# Reading the interface of a minibinder for a HicA-like toxin

The target, a HicA-like toxin: MSTLVYTSERREPKPRPRNAREAMNRIAETKGWEVTLGIKECGHHWSIYRREEWSIRVDWTFGQHVRYATLRSTTDRRKDQECPTLADRQRSHNARFAWVADLLYRLGVSND

The starting 63-residue minibinder: QFRELTPADRRELEEIIEELIDLIEFIKSEMKATGSSELTAEDRRNFRNIRSMFLSFLRKISQ

The predicted pose of the binder on its target:
Amino acid sequence: MSTLVYTSERREPKPRPRNAREAMNRIAETKGWEVTLGIKECGHHWSIYRREEWSIRVDWTFGQHVRYATLRSTTDRRKDQECPTLADRQRSHNARFAWVADLLYRLGVSND
Amino acid sequence: QFRELTPADRRELEEIIEELIDLIEFIKSEMKATGSSELTAEDRRNFRNIRSMFLSFLRKISQ
């Protein structure tokens, strides 16, 4: 089983995100999360965002939408969560993206 | 020659189909944004991966 893993680095100027996955990685970087990226043997991308006790894992579809995502706490497993699923495919994609982004903002570095 | 699909099999097949639809919608969006009608190398790889998922599914339900 082979996996590509790399750490994003800041370079200027930064290009615009091309898809939802790149946009999420940008949000994570902006809010102070450590970003680890990879590709499963099956070809699906994954992202892991870490900050303090929190770990967020995102599995992406081939079309770069959130296929599945979890929030895990290293200090309190009762705070573990998983992304929502709705009846409509498009609504699920939008809800999952919003769910992950909301976590990155709320649990990330505060802007004053 | 195929066994009857379980509920888990049906969910797996639905996921493969949804991946295909999702990829097609993504490619259409990218083509509109760039003005290109060409598939990228990544697009071709993603189609091959979906094909592999489907063939693997068929092998799993073969008797």
């Amino acid at each position: 089983m082979s996996t590509l893993v790399y750490t994003s680095e800041r370079r200027e100027p930064k290009p615009r995100p091309r898809n939802a996955r790149e946009a999420m990685n940008r949000i994570a970087e902006t809010k102070g999360w450590e970003v680890t990226l990879g590709i499963k043997e099956c070809g699906h991308h994954w992202s892991i965002y870490r900050r303090e006790e929190w770990s967020i894992r995102v599995d992406w579809t081939f079309g770069q939408h959130v296929r599945y995502a979890t929030l895990r706490s290293t200090t309190d497993r009762r705070k573990d969560q998983e992304c929502p699923t709705l009846a409509d495919r498009q609504r699920s994609h939008n809800a999952r993206f919003a769910w992950v982004a909301d976590l990155l903002y709320r649990l990330g570095v505060s802007n004053d | 020659q195929f066994r009857e699909l379980t509920p888990a099999d049906r969910r797996e097949l639905e996921e493969i189909i949804e991946e295909l639809i999702d990829l097609i919608e993504f490619i259409k969006s990218e083509m509109k944004a760039t003005g290109s009608s060409e598939l990228t190398a990544e697009d071709r790889r993603n189609f091959r991966n979906i094909r592999s998922m489907f063939l693997s599914f068929l092998r799993k339900i073969s008797q």

The site combined a target loop, Thr61 to His65, with nearby strand residues His44 and Arg67 and helical Arg89. The binder's first helix presented mostly acidic side chains to this surface, while its second helix lay against target Phe62. All structures and binding effects here were computed, and experiments might tell a different story.

## 1. p.Glu19Leu/p.Leu23Val/p.Glu25Arg/p.Glu30Asp

In the binder's first helix, Glu19 hydrogen-bonded to target His44 and the Phe62 backbone, and formed a salt bridge with Arg67. Leu23 rested on target Phe62, Glu25 paired with target Arg89, and Glu30 grazed target Arg18.

The mutations were predicted to diminish binding sharply, and the mutant could not be placed reliably. Losing acidic partners for two arginines was a plausible cause, though no single mutation could be blamed.

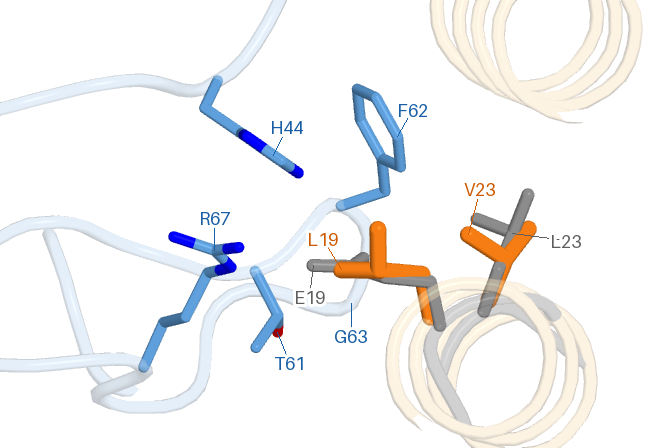
Binder p.Glu19Leu/p.Leu23Val overlaid on the earlier pose near target His44, Phe62 and Arg67, with old side chains gray, new ones orange and target residues blue. Here and below, any dashes link polar atoms that lie close in one sampled model; the text goes by what most predictions agree on, which may be fewer bonds.

## 2. p.Glu15Lys/p.Asp22Tyr/p.Asn49Lys/p.Met53Ile

On the first helix, Glu15 paired with target Arg67, and Asp22 hydrogen-bonded to target Thr61, His65 and the Gly63 backbone. On the second, Asn49 and Met53 touched target Phe62.

Predicted binding was greatly diminished, with no dependable pose. The new lysines may have suited an arginine-bearing site poorly, but their effect was not isolated.

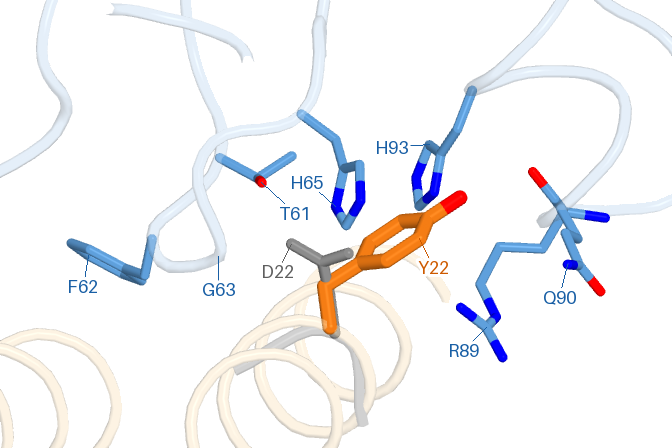
Binder p.Asp22Tyr overlaid on the earlier pose near target Thr61, His65 and Arg89.

## 3. p.Glu18Gln/p.Asp22Asn/p.Phe26Glu/p.Glu30Asp

Along the first helix, Glu18 and Glu30 brushed target Arg89 and Arg18, respectively. Binder Asp22 bonded to the target loop, and Phe26 lay against target Asn19, Gly63 and Gln64.

This set was expected to diminish binding severely, and its placement was uncertain. Losing both an aromatic surface and the Asp22 charge perhaps loosened the hold on the loop.

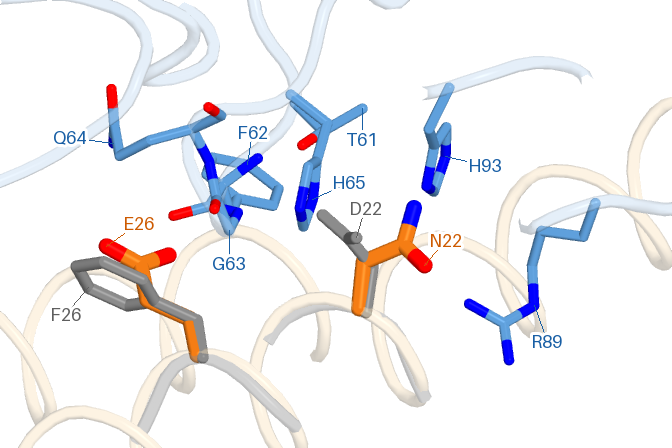
Binder p.Asp22Asn/p.Phe26Glu overlaid on the earlier pose near target Gly63, Gln64 and His65.

## 4. p.Phe26Tyr

This mutation added a hydroxyl to the binder ring facing target Asn19, Gly63 and Gln64.

It was predicted to boost binding, and the mutant replaced the starting design as the running best. Tyr26 kept the packing and added a hydrogen bond to target Asn19, the likely source of the gain.

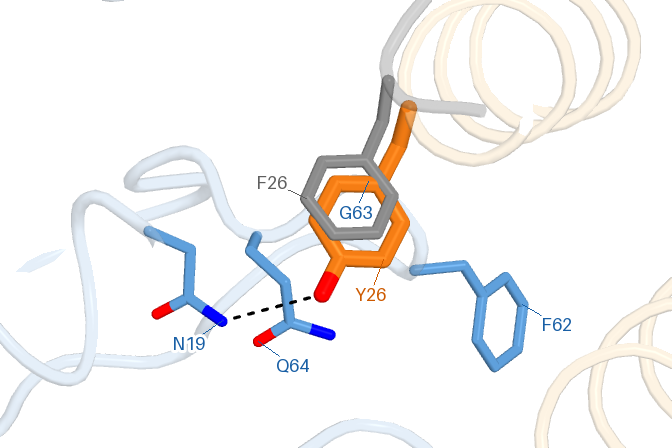
Binder p.Phe26Tyr with target Asn19, Gly63 and Gln64.

## 5. p.Asn49Arg

In the running best, second-helix Asn49 touched target Phe62 and hydrogen-bonded to the target Cys42 backbone.

Predicted binding was essentially unchanged, and the mutation was not kept. Arg49 lost that bond but lay against target Gly43 and Phe62. Binder Glu18 gained a salt bridge while Glu19 and Asp22 lost theirs, so gains and losses may have cancelled.

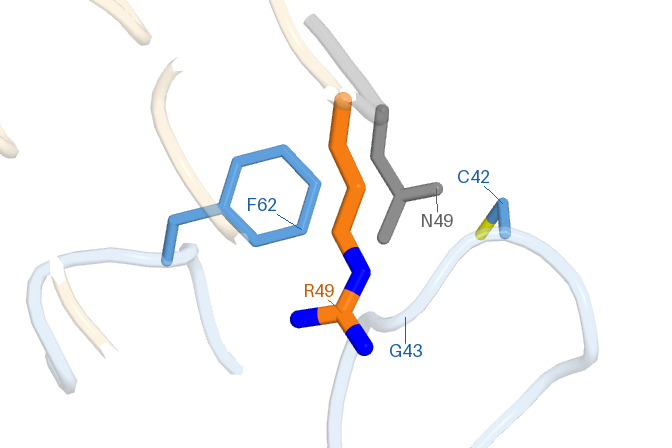
Binder p.Asn49Arg with target Cys42, Gly43 and Phe62.

## 6. p.Glu19Asp/p.Ile21Met/p.Tyr26Arg/p.Asn46Asp

Binder Glu19 linked target His44, Phe62 and Arg67, while Ile21 skimmed target Arg89. Binder Tyr26 bonded to target Asn19, and Asn46 touched target Phe62.

Together, the mutations were predicted to diminish binding greatly, leaving no trustworthy pose. Aspartate might have been too short to maintain the Glu19 network, although the other mutations could also have been responsible.

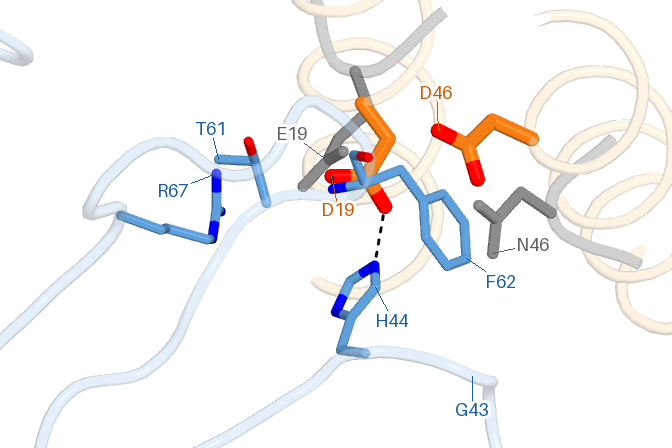
Binder p.Glu19Asp/p.Asn46Asp with target His44, Phe62 and Arg67.

## 7. p.Asp22Tyr

Binder Asp22 hydrogen-bonded to target Thr61, Gly63 and His65, and in the running best also paired with target Arg89.

Tyrosine was predicted to diminish binding and was not retained. Its ring met target His65, Arg89 and His93, while the Arg89 salt bridge from binder Glu25 gave way to one from Glu18. Here, packing apparently failed to repay the lost polar bonds.

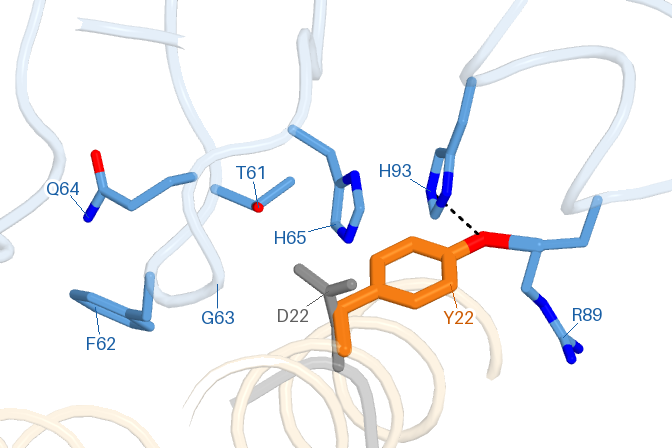
Binder p.Asp22Tyr with target His65, Arg89 and His93.

## 8. p.Glu19Leu

Binder Glu19 nestled against target His44, Thr61 and Phe62, with hydrogen bonds there and a salt bridge to target Arg67.

This mutation alone sharply diminished predicted binding, and no reliable complex emerged. Leucine's side chain could offer neither hydrogen bonds nor charge, suggesting that the position needed more than bulk.

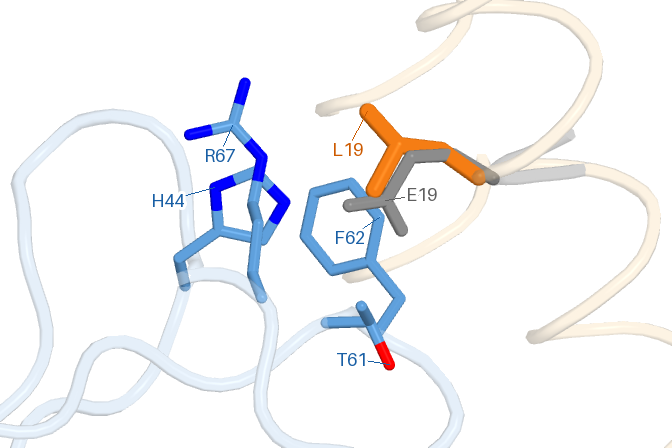
Binder p.Glu19Leu overlaid on the earlier pose near target His44, Thr61, Phe62 and Arg67.

## 9. p.Asn49Val

Valine replaced the binder asparagine that contacted target Phe62 and the Cys42 backbone.

Modelled binding was greatly diminished, and the pose became uncertain. Short, nonpolar and branched near the backbone, valine may have fitted both the helix and the target poorly.

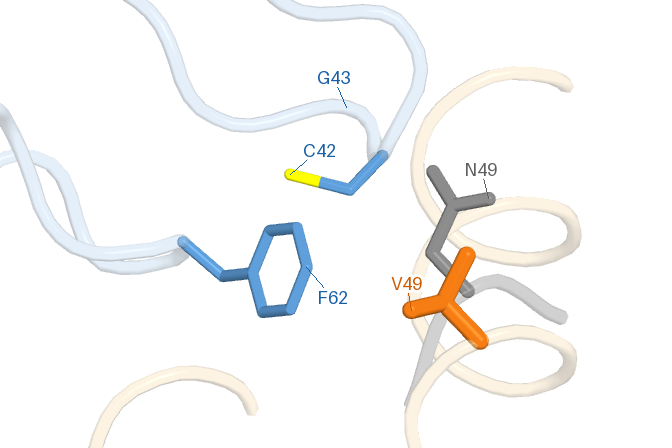
Binder p.Asn49Val with target Cys42, Gly43 and Phe62.

## 10. p.Glu18Leu

First-helix Glu18 lay against target Arg89 without forming a salt bridge.

Leucine was predicted to boost binding and joined Tyr26 in the running best. Leu18 still touched target Arg89 and now hydrogen-bonded to it through the binder backbone. Its nonpolar side chain probably suited the hydrocarbon stretch of that arginine.

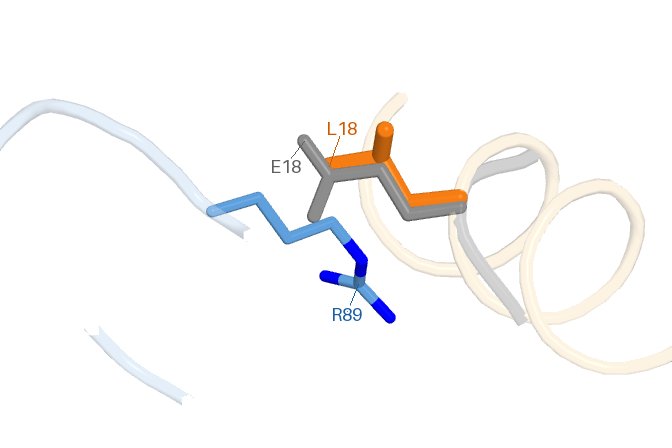
Binder p.Glu18Leu with target Arg89.

## 11. p.Glu15Asp/p.Asp22Tyr/p.Ala33Arg/p.Asn49Arg

Binder Glu15 now only grazed target Arg67 and Arg89, while Asp22 retained its bonds to the target loop. Binder Ala33 had no steady partner, and Asn49 touched target Phe62.

The combination was predicted to boost binding greatly, and all four mutations entered the running best. Tyr22 packed against target Thr61, His65, Gln90 and His93 and hydrogen-bonded to the Arg89 and Gln90 backbones. Binder Asp15 and Glu14 formed salt bridges with target Arg89, and Leu18 reached target Gln90. Binder Arg49 lay on target Gly43 and Phe62.

A broader grip on the target helix seemingly outweighed two possible costs: binder Arg33 touched the like-charged target Arg18, and binder Tyr26 lost its hydrogen bond.

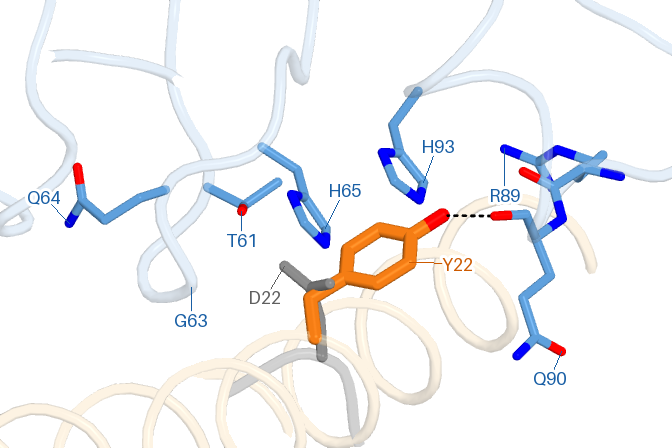
Binder p.Asp22Tyr with target His65, Arg89, Gln90 and His93.

## 12. p.Arg49His

Binder Arg49 stretched across target Gly43 and Phe62.

Histidine was expected to diminish binding severely, and the mutant lacked a credible placement. Since both asparagine and arginine had been tolerated, the rigid ring seemed a likelier cause than lost length or charge alone.

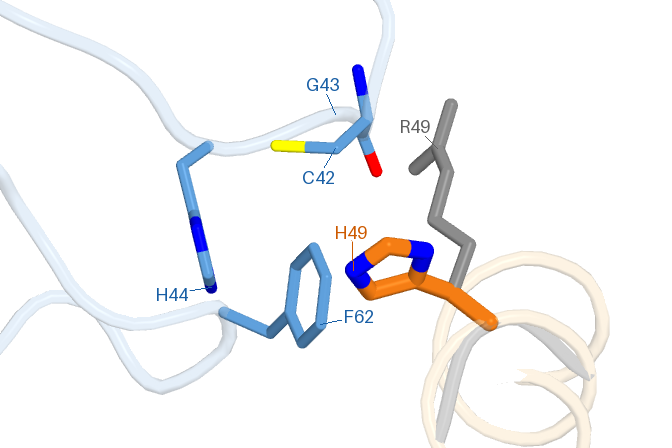
Binder p.Arg49His overlaid on the earlier pose near target Gly43 and Phe62.

## 13. p.Asn46Lys

Second-helix Asn46 sat against target Phe62.

With lysine there, predicted binding was sharply diminished and contacts could not be assigned reliably. A longer, charged side chain may have been hard to accommodate beside the aromatic ring.

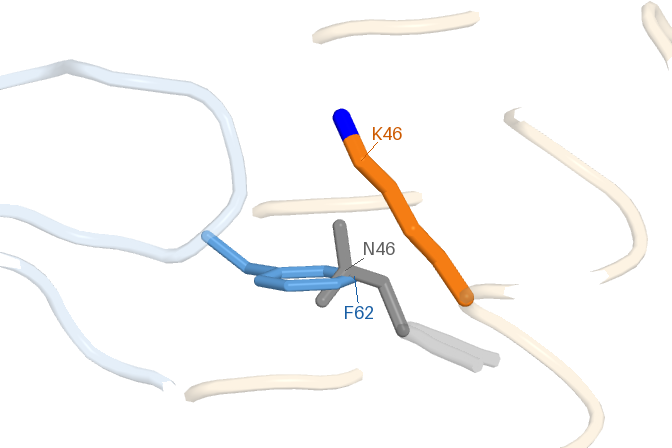
Binder p.Asn46Lys with target Phe62.

## 14. p.Tyr22Asp

This mutation restored aspartate where binder Tyr22 spanned the target's loop and helix.

The reversal was predicted to diminish binding greatly. Asp22 regained its hydrogen bonds to target Thr61, Gly63 and His65, but the ring's helix contacts vanished and binder Leu18 lost target Gln90. Read beside mutant 7, this showed that tyrosine's value depended on the other mutations, which perhaps helped it reach the target helix backbone.

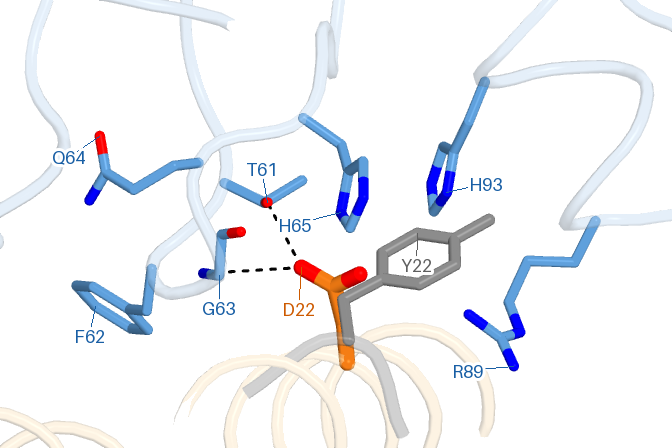
Binder p.Tyr22Asp with target Thr61, Gly63, His65 and His93.

## 15. p.Glu19Leu/p.Leu23Met/p.Glu30Tyr/p.Arg33Asp

Binder Glu19 held its polar network, and Leu23 lightly touched target Phe62 and Gly63. Binder Glu30 grazed target Arg18, against which binder Arg33 rested.

Computed binding was greatly diminished, with no convincing pose. Given mutant 8, losing Glu19 was probably enough, masking any benefit of an acid near target Arg18.

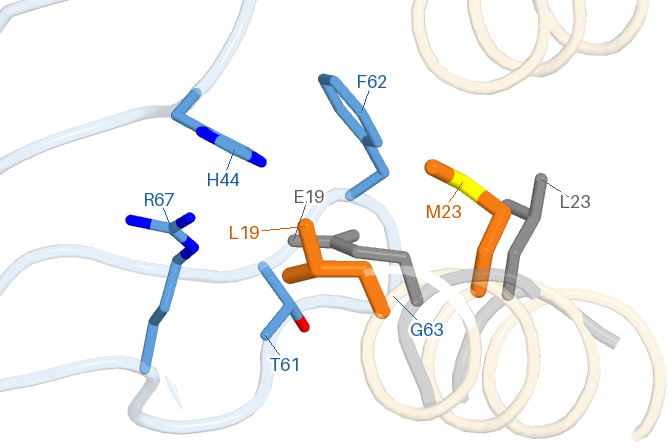
Binder p.Glu19Leu/p.Leu23Met overlaid on the earlier pose near target His44, Phe62 and Arg67.

## 16. p.Asn46His

Binder Asn46 shared target Phe62 with its second-helix neighbours Arg49, Ile50 and Met53.

Histidine was predicted to diminish binding and was not kept. His46 still touched target Phe62 and binder Arg49 gained contacts with target Cys42, but binder Met53 lost its hold on Phe62. The larger side chain may have disturbed the shared packing.

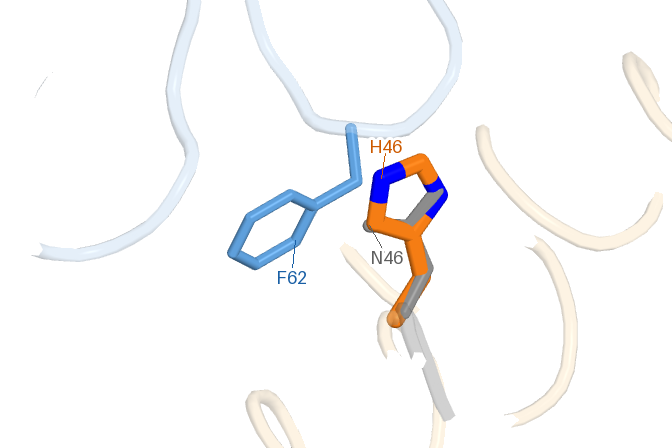
Binder p.Asn46His with target Phe62.

## The overall best and what the predictions favored

Mutant 11 was the overall best, with predicted binding far above that of the starting design. It carried p.Glu15Asp/p.Glu18Leu/p.Asp22Tyr/p.Phe26Tyr/p.Ala33Arg/p.Asn49Arg.

Its sequence: QFRELTPADRRELEDIILELIYLIEYIKSEMKRTGSSELTAEDRRNFRRIRSMFLSFLRKISQ

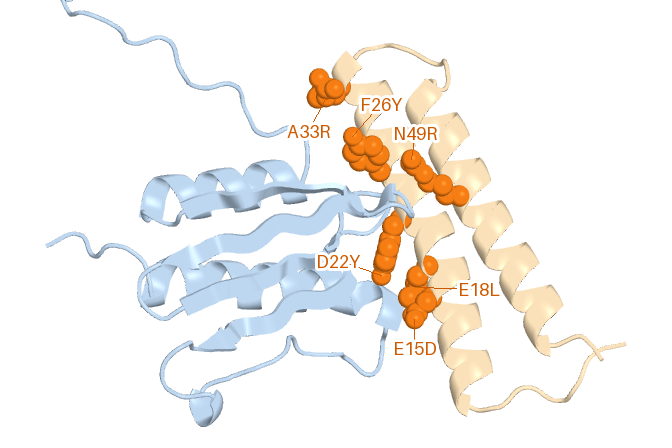
The final complex, with the target pale blue, the binder pale orange and side chains that differ from the start as orange spheres.

On the binder's first helix, the predictions favored Glu19 as a polar anchor for target His44, Phe62 and Arg67, and aromatic Tyr26 against the target loops. The target helix was best met by nonpolar Leu18 and by Tyr22, with acids at binder positions 14 and 15 alongside, although their separate contributions were untested. Tyrosine at 22 was favored only in the company of the later mutations; in the earlier setting, aspartate did better.

On the second helix, the predictions favored surrounding target Phe62 with compact Asn46, hydrophobic Ile50 and Met53, and arginine or asparagine at 49. The clearest binder substitutions to avoid were leucine at 19, lysine or histidine at 46, and valine or histidine at 49.